User: My target is acetone carboxylase from Microbacteriaceae: MTNAKCSRAGCALDAAWLISWRNPKVHAPDRVKSWAACDEHRSYLVDYLSARDFYLKDEKFDPKHT

My starting design is an 86-residue minibinder: MKVTLEESDNYVLLRFEVNGKSFAIFKEKNGPIRLYDLSTGRRVSAKTIKKAGLSSKELLELLIGAVTEFGHDEEREREARRIANQ

Structure prediction before any mutation:
């Protein structure tokens, strides 16, 4: 298993998305953070970050590829 | 305001200045939020930091910065809001 776990507290599902974000109040301009998200919580986590203007992008990733 | 973030898998230390006074927010992944005066090394209250010149809104923004490093946890966010409103 190569997938990270979902970044919502209490969720044990494997992640299928990487959500890139940055908090300009605490992160240096070149620092980008990642939250892994399962399909169920992807939109919840994106909405949380977007409401605070932290959201940058999200990308589905394929844990199985050569 | 200059903010410095030190982080690991197990903790976040967020250092900041308010009108020349240095404070920190310390958050262990599975522990409570603690506030410190860095010149003395002693714990301080949110009221002390706000009396130094930081608004409740600004303090909340820093507290959110500390707790979001570990993913989203509604309980950690409630704790941050409680502290900011002290």
């Amino acid at each position: 298993m190569t997938n990270a776990k979902c970044s919502r507290a209490g969720c044990a599902l494997d992640a299928a998305w990487l959500i890139s974000w940055r908090n300009p109040k605490v992160h240096a301009p070149d620092r980008v953070k990642s939250w892994a998200a399962c399909d169920e919580h992807r939109s919840y986590l994106v909405d949380y970050l977007s409401a605070r203007d932290f959201y940058l992008k999200d990308e589905k990733f394929d844990p199985k590829h050569t | 305001m200059k903010v410095t973030l030190e982080e690991s898998d197990n903790y976040v230390l967020l250092r900041f200045e308010v009108n020349g006074k240095s404070f920190a927010i310390f958050k262990e992944k599975n522990g409570p939020i603690r506030l410190y005066d860095l010149s003395t090394g002693r714990r301080v209250s949110a009221k002390t930091i706000k009396k130094a010149g930081l608004s409740s809104k600004e303090l909340l923004e820093l507290l959110i910065g500390a707790v979001t490093e570990f993913g989203h946890d509604e309980e950690r966010e409630r704790e941050a809001r409680r502290i900011a409103n002290q």

Where does it sit?

Advisor: It covers target loop residues S7 to A9, a mostly basic stretch with K25, V26, H27, R31 and K33, and an aromatic patch around W35, Y44 and Y48. All structures and outcomes here are computed, with none measured in an assay.

User: The first step mutates the binder's L to M at position 5, in strand 1, where L5 only grazes target V26 and H27. Which direction does binding move?

Advisor: Upward, in the prediction. M5 packs against both residues, probably because its longer, flexible chain reaches further. This becomes the current lead.

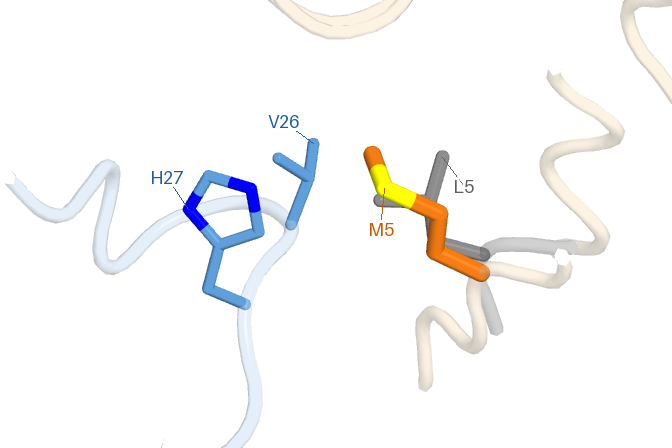
L to M at position 5, with the old side chain gray, the new one orange, and target V26 and H27 blue. Dashes in these pictures mark polar contacts in a single prediction; the discussion ignores those that don't recur across predictions.

User: T68, in helix 2, rests on target W35 and Y48, with a backbone hydrogen bond to W35. Is binding lower or higher after T to M at position 68?

Advisor: Higher, as modelled, so the mutation stays. M68 keeps those contacts and adds target W21 and F54. Filling this aromatic pocket seems to outweigh a lost salt bridge between binder E77 and target R52.

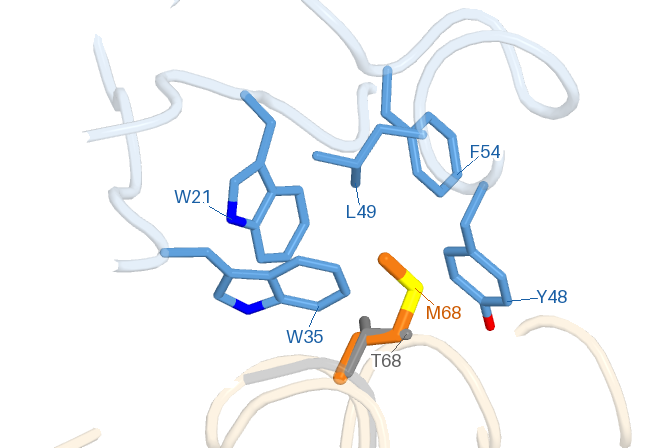
T to M at position 68, among target W21, W35, Y48, L49 and F54.

User: E7, in strand 1, forms salt bridges with target R31 and K33. Does E to I at position 7 improve recognition?

Advisor: No, predicted recognition worsens sharply. I7 hardly meets either residue, and a hydrocarbon cannot pair with their charges. The current lead keeps E7.

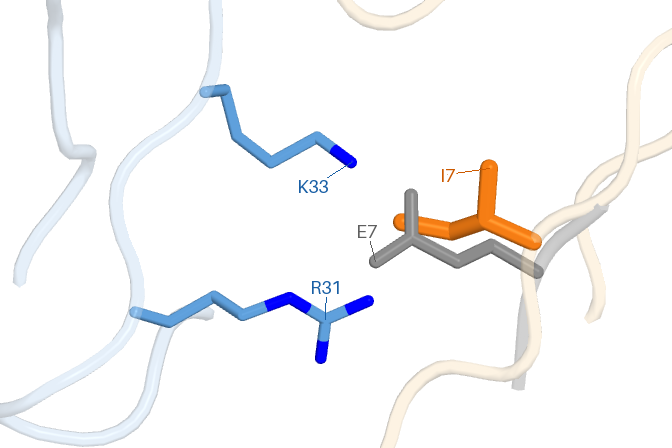
E to I at position 7, beside target R31 and K33.

User: E77, in helix 3, lies against target Y48 and hydrogen-bonds to it. Weaker or stronger with E to F at position 77?

Advisor: Stronger, by prediction, and F77 joins the current lead. It packs against Y48, while binder H72 gains contact with target R8. An aromatic neighbour may suit the tyrosine better than a charged one.

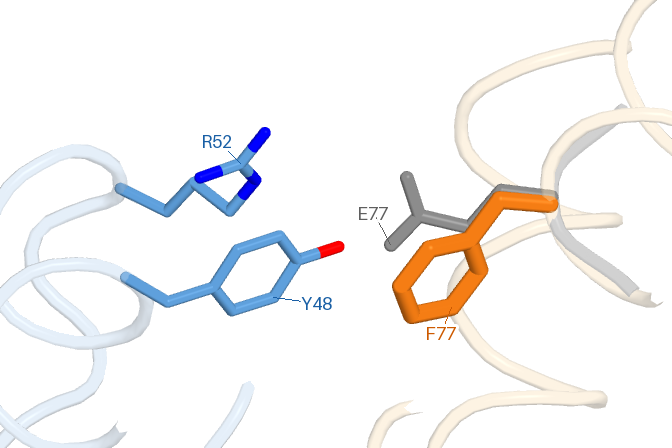
E to F at position 77, with target Y48 and R52.

User: Is E to Q at position 7, the partner of target R31 and K33, an upgrade?

Advisor: No, a predicted downgrade, so E7 stays. Q7 hydrogen-bonds to both but forms no salt bridges. Alongside isoleucine's larger loss, this suggests polarity only partly replaces negative charge.

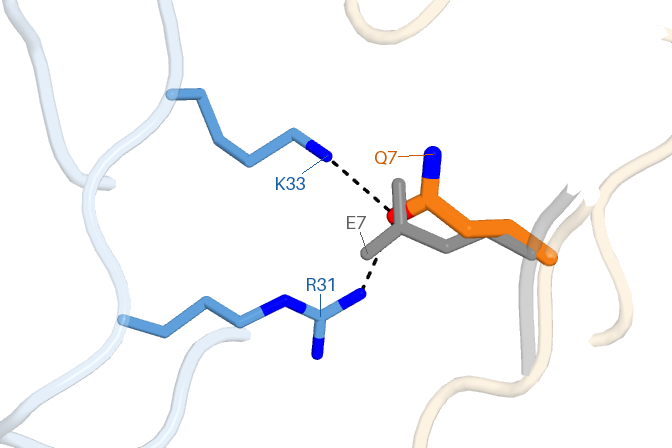
E to Q at position 7, beside target R31 and K33.

User: V3, in a loop, leans on target V26. Which way does binding move with V to F at position 3?

Advisor: Steeply downward in the model, and the mutation is dropped. F3 touches target K25 and V26, but binder M68 loses target Y48. The bulky ring may shift the binder's seating.

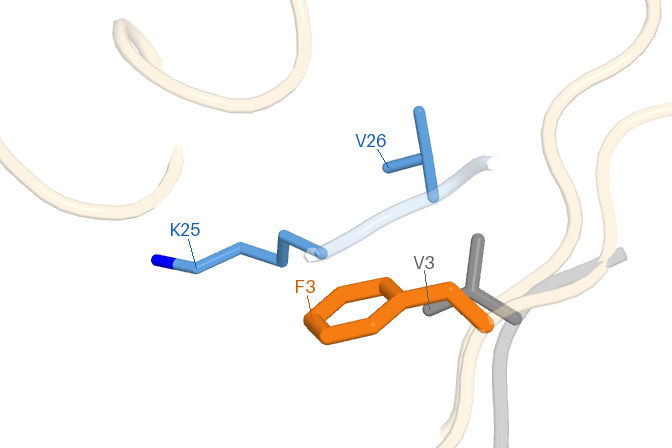
V to F at position 3, near target K25 and V26.

User: E69, in helix 2, hydrogen-bonds to target H27 and lies against K33 in a salt bridge. Is binding lower or higher after E to P at position 69?

Advisor: Predicted binding is far lower, so E69 remains. P69 loses those contacts and only brushes target W21 and W35. Proline may also distort the helix.

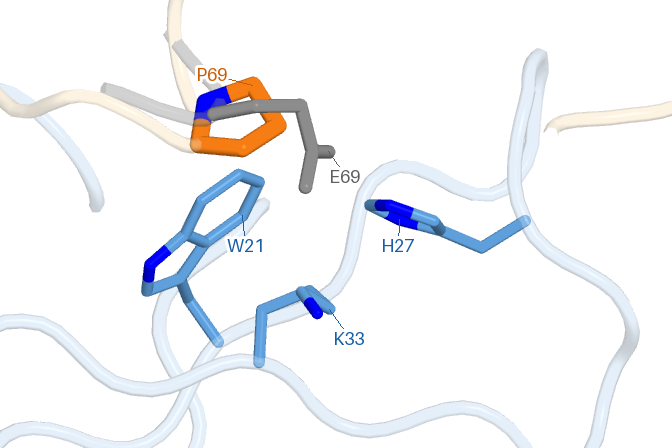
E to P at position 69, with target W21, H27 and K33.

User: E74, in helix 3, has a salt bridge to target R8. Does E to H at position 74 improve recognition?

Advisor: No, computed recognition is much worse, and E74 is kept. H74 hydrogen-bonds to R8, but a mostly neutral ring is probably a poor substitute for an opposite charge.

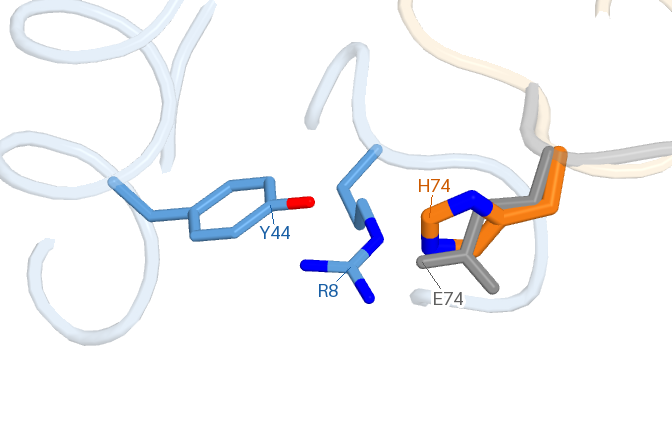
E to H at position 74, near target R8 and Y44.

User: L14, in strand 2, sits against target V26. Weaker or stronger with L to W at position 14?

Advisor: Much weaker, as predicted, so L14 stays. W14 still touches V26, so the contacts don't explain the loss, though crowding is possible.

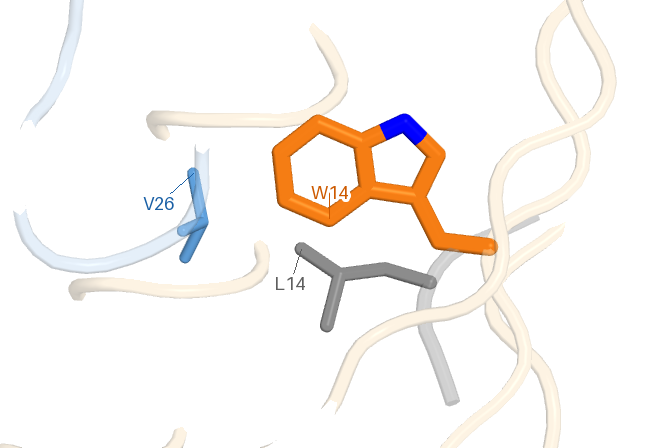
L to W at position 14, beside target V26.

User: Is E to K at position 69, where glutamate holds target H27 and K33, an upgrade?

Advisor: No, a large predicted downgrade, and it is discarded. The model cannot place this binder reliably. Lysine might repel K33, and as with proline, losing the acid is a likely cause.

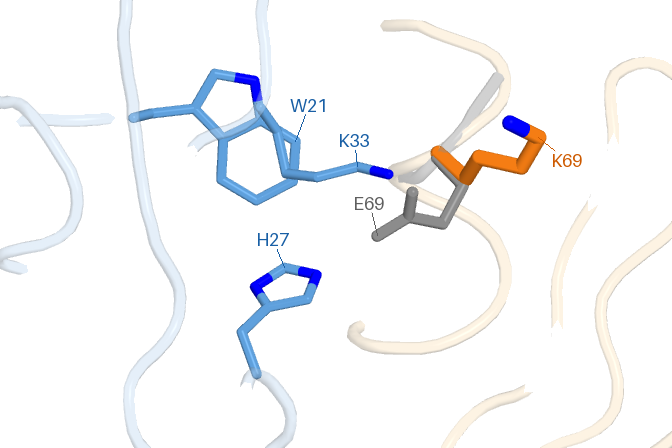
E to K at position 69, with target W21, H27 and K33.

User: L62, in helix 2, just skims target V26. Where does binding go with L to M at position 62?

Advisor: Downward, in the prediction, leaving the current lead unchanged. M62 touches V26 just as lightly, so the contacts offer no clear reason.

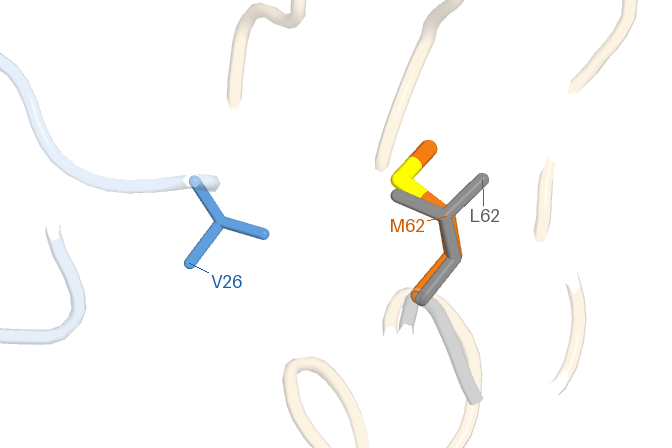
L to M at position 62, near target V26.

User: Loop residue H72 makes backbone-to-backbone hydrogen bonds with target S7 and A9, and nestles against R8, W35, Y44, L45 and Y48. Is binding lower or higher after H to Q at position 72?

Advisor: Far lower, as computed, so H72 is retained. Q72 keeps the backbone bonds and most of the packing, and hydrogen-bonds to R8 and Y44. That leaves the loss unexplained, although a flat ring may fit better among aromatics.

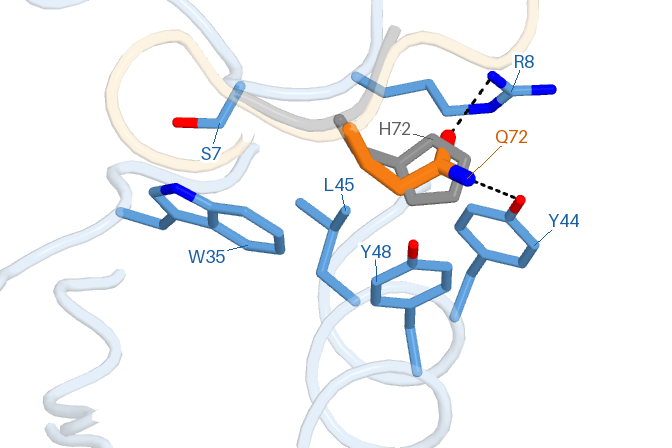
H to Q at position 72, among target S7, R8, W35, Y44, L45 and Y48.

User: L54, in a loop, has no lasting contact with the target. Does L to M at position 54 improve recognition?

Advisor: No, predicted recognition is essentially unaffected, probably because M54 also stays off the interface. The current lead keeps L54.

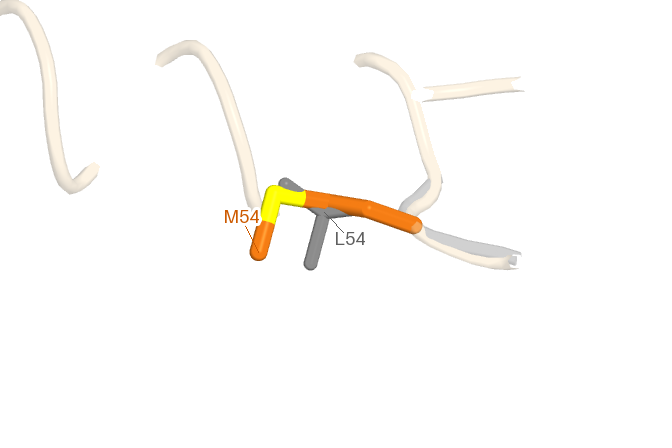
L to M at position 54, with no target residue close enough to draw.

User: Loop residue D73 rests on target A9. Weaker or stronger with D to E at position 73?

Advisor: Much weaker in the model, so D73 stays. No trustworthy bound arrangement emerges, leaving the new contacts unknown. Since the charge is unchanged, the loop may need the shorter side chain.

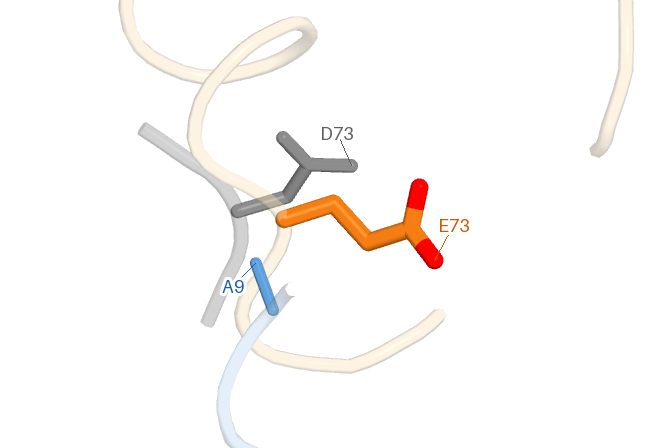
D to E at position 73, beside target A9.

User: G71, in the same loop, lightly touches target S7 and W35. Is G to Q at position 71 an upgrade?

Advisor: Yes, a predicted upgrade, and it enters the current lead. Q71 packs against target S7 and A9, plausibly supplying surface that glycine lacks. Binder E74 also gains a hydrogen bond to target Y44, while binder H72 loses its packing against target R8.

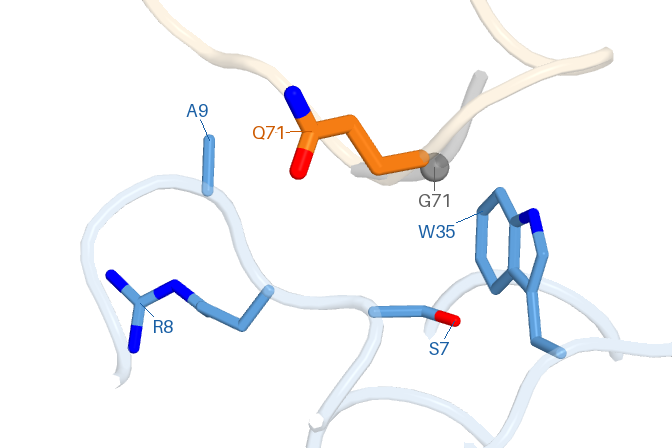
G to Q at position 71, with target S7, R8, A9 and W35.

User: Which direction does binding move with V to Y at position 3, where valine meets target V26?

Advisor: Sharply downward, by prediction, so V3 remains. Y3 lies on target K25 instead, and binder M5 loses target H27. As with phenylalanine, the ring seems too large to leave other contacts intact.

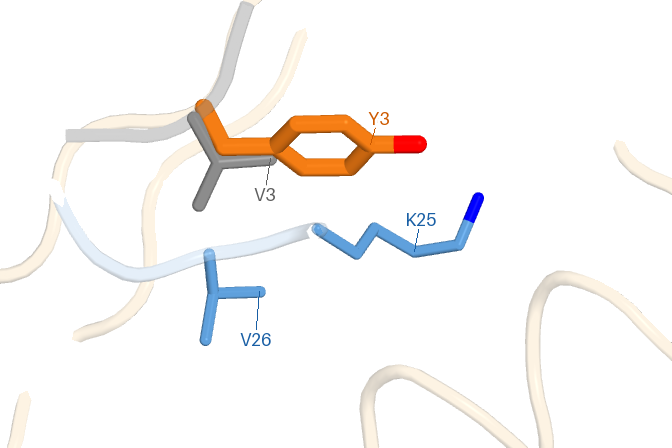
V to Y at position 3, near target K25 and V26.

User: M68 fills the pocket of target W21, W35, Y48 and F54. Is binding lower or higher after M to A at position 68?

Advisor: Modelled binding is far lower, and M68 is kept. A68 retains only the W21 contact and the backbone bond to W35. Like threonine, alanine appears too short to fill the pocket.

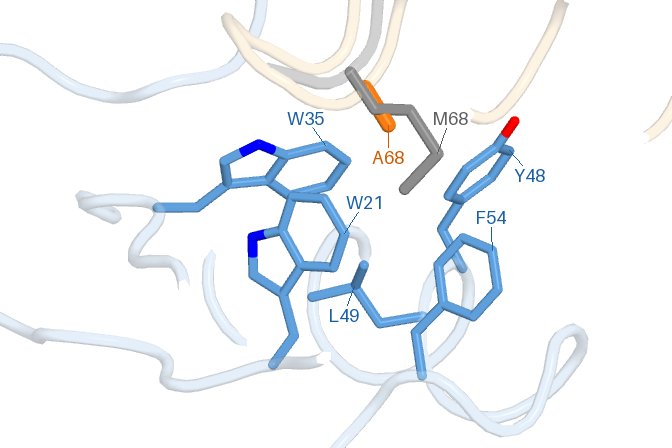
M to A at position 68, among target W21, W35, Y48, L49 and F54.

User: Which design comes out best?

Advisor: The one combining L to M at position 5, T to M at position 68, G to Q at position 71 and E to F at position 77. It is predicted to bind far better than the start, with a confidently modelled interface.

Its sequence is: MKVTMEESDNYVLLRFEVNGKSFAIFKEKNGPIRLYDLSTGRRVSAKTIKKAGLSSKELLELLIGAVMEFQHDEERFREARRIANQ

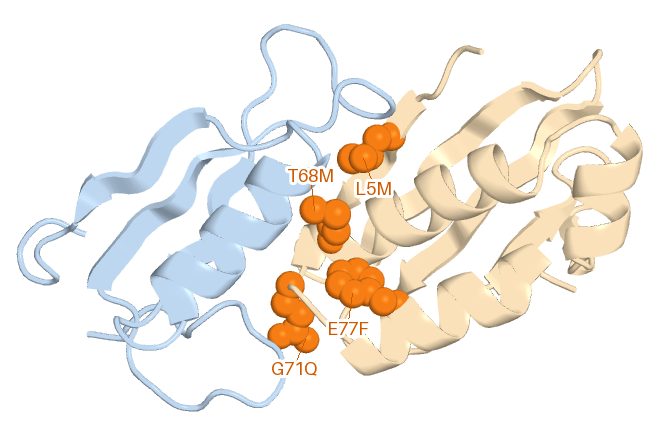
The final complex, with the target pale blue, the binder pale orange, and side chains that differ from the start as orange spheres.

User: What does this target want from a binder?

Advisor: The predictions favor close packing on its aromatic patch: a long hydrophobic side chain like binder M68, an aromatic one like F77, and the ring of H72. Along the target's S7 to A9 loop, they favor glutamine at binder position 71 and the short aspartate at 73.

They also favor acids opposite its basic residues, with binder E7 facing target R31 and K33, E69 facing H27 and K33, and E74 facing R8. Binder E61 pairs with target K25 too, but no step tests it. Around target V26, they prefer nonaromatic hydrophobic side chains, as in binder V3, M5 and L14.

The changes to avoid are removing the acids at 7, 69 or 74, putting large rings at 3 or 14, and shortening 68. Even mild substitutions at 62, 72 and 73 are predicted to weaken binding.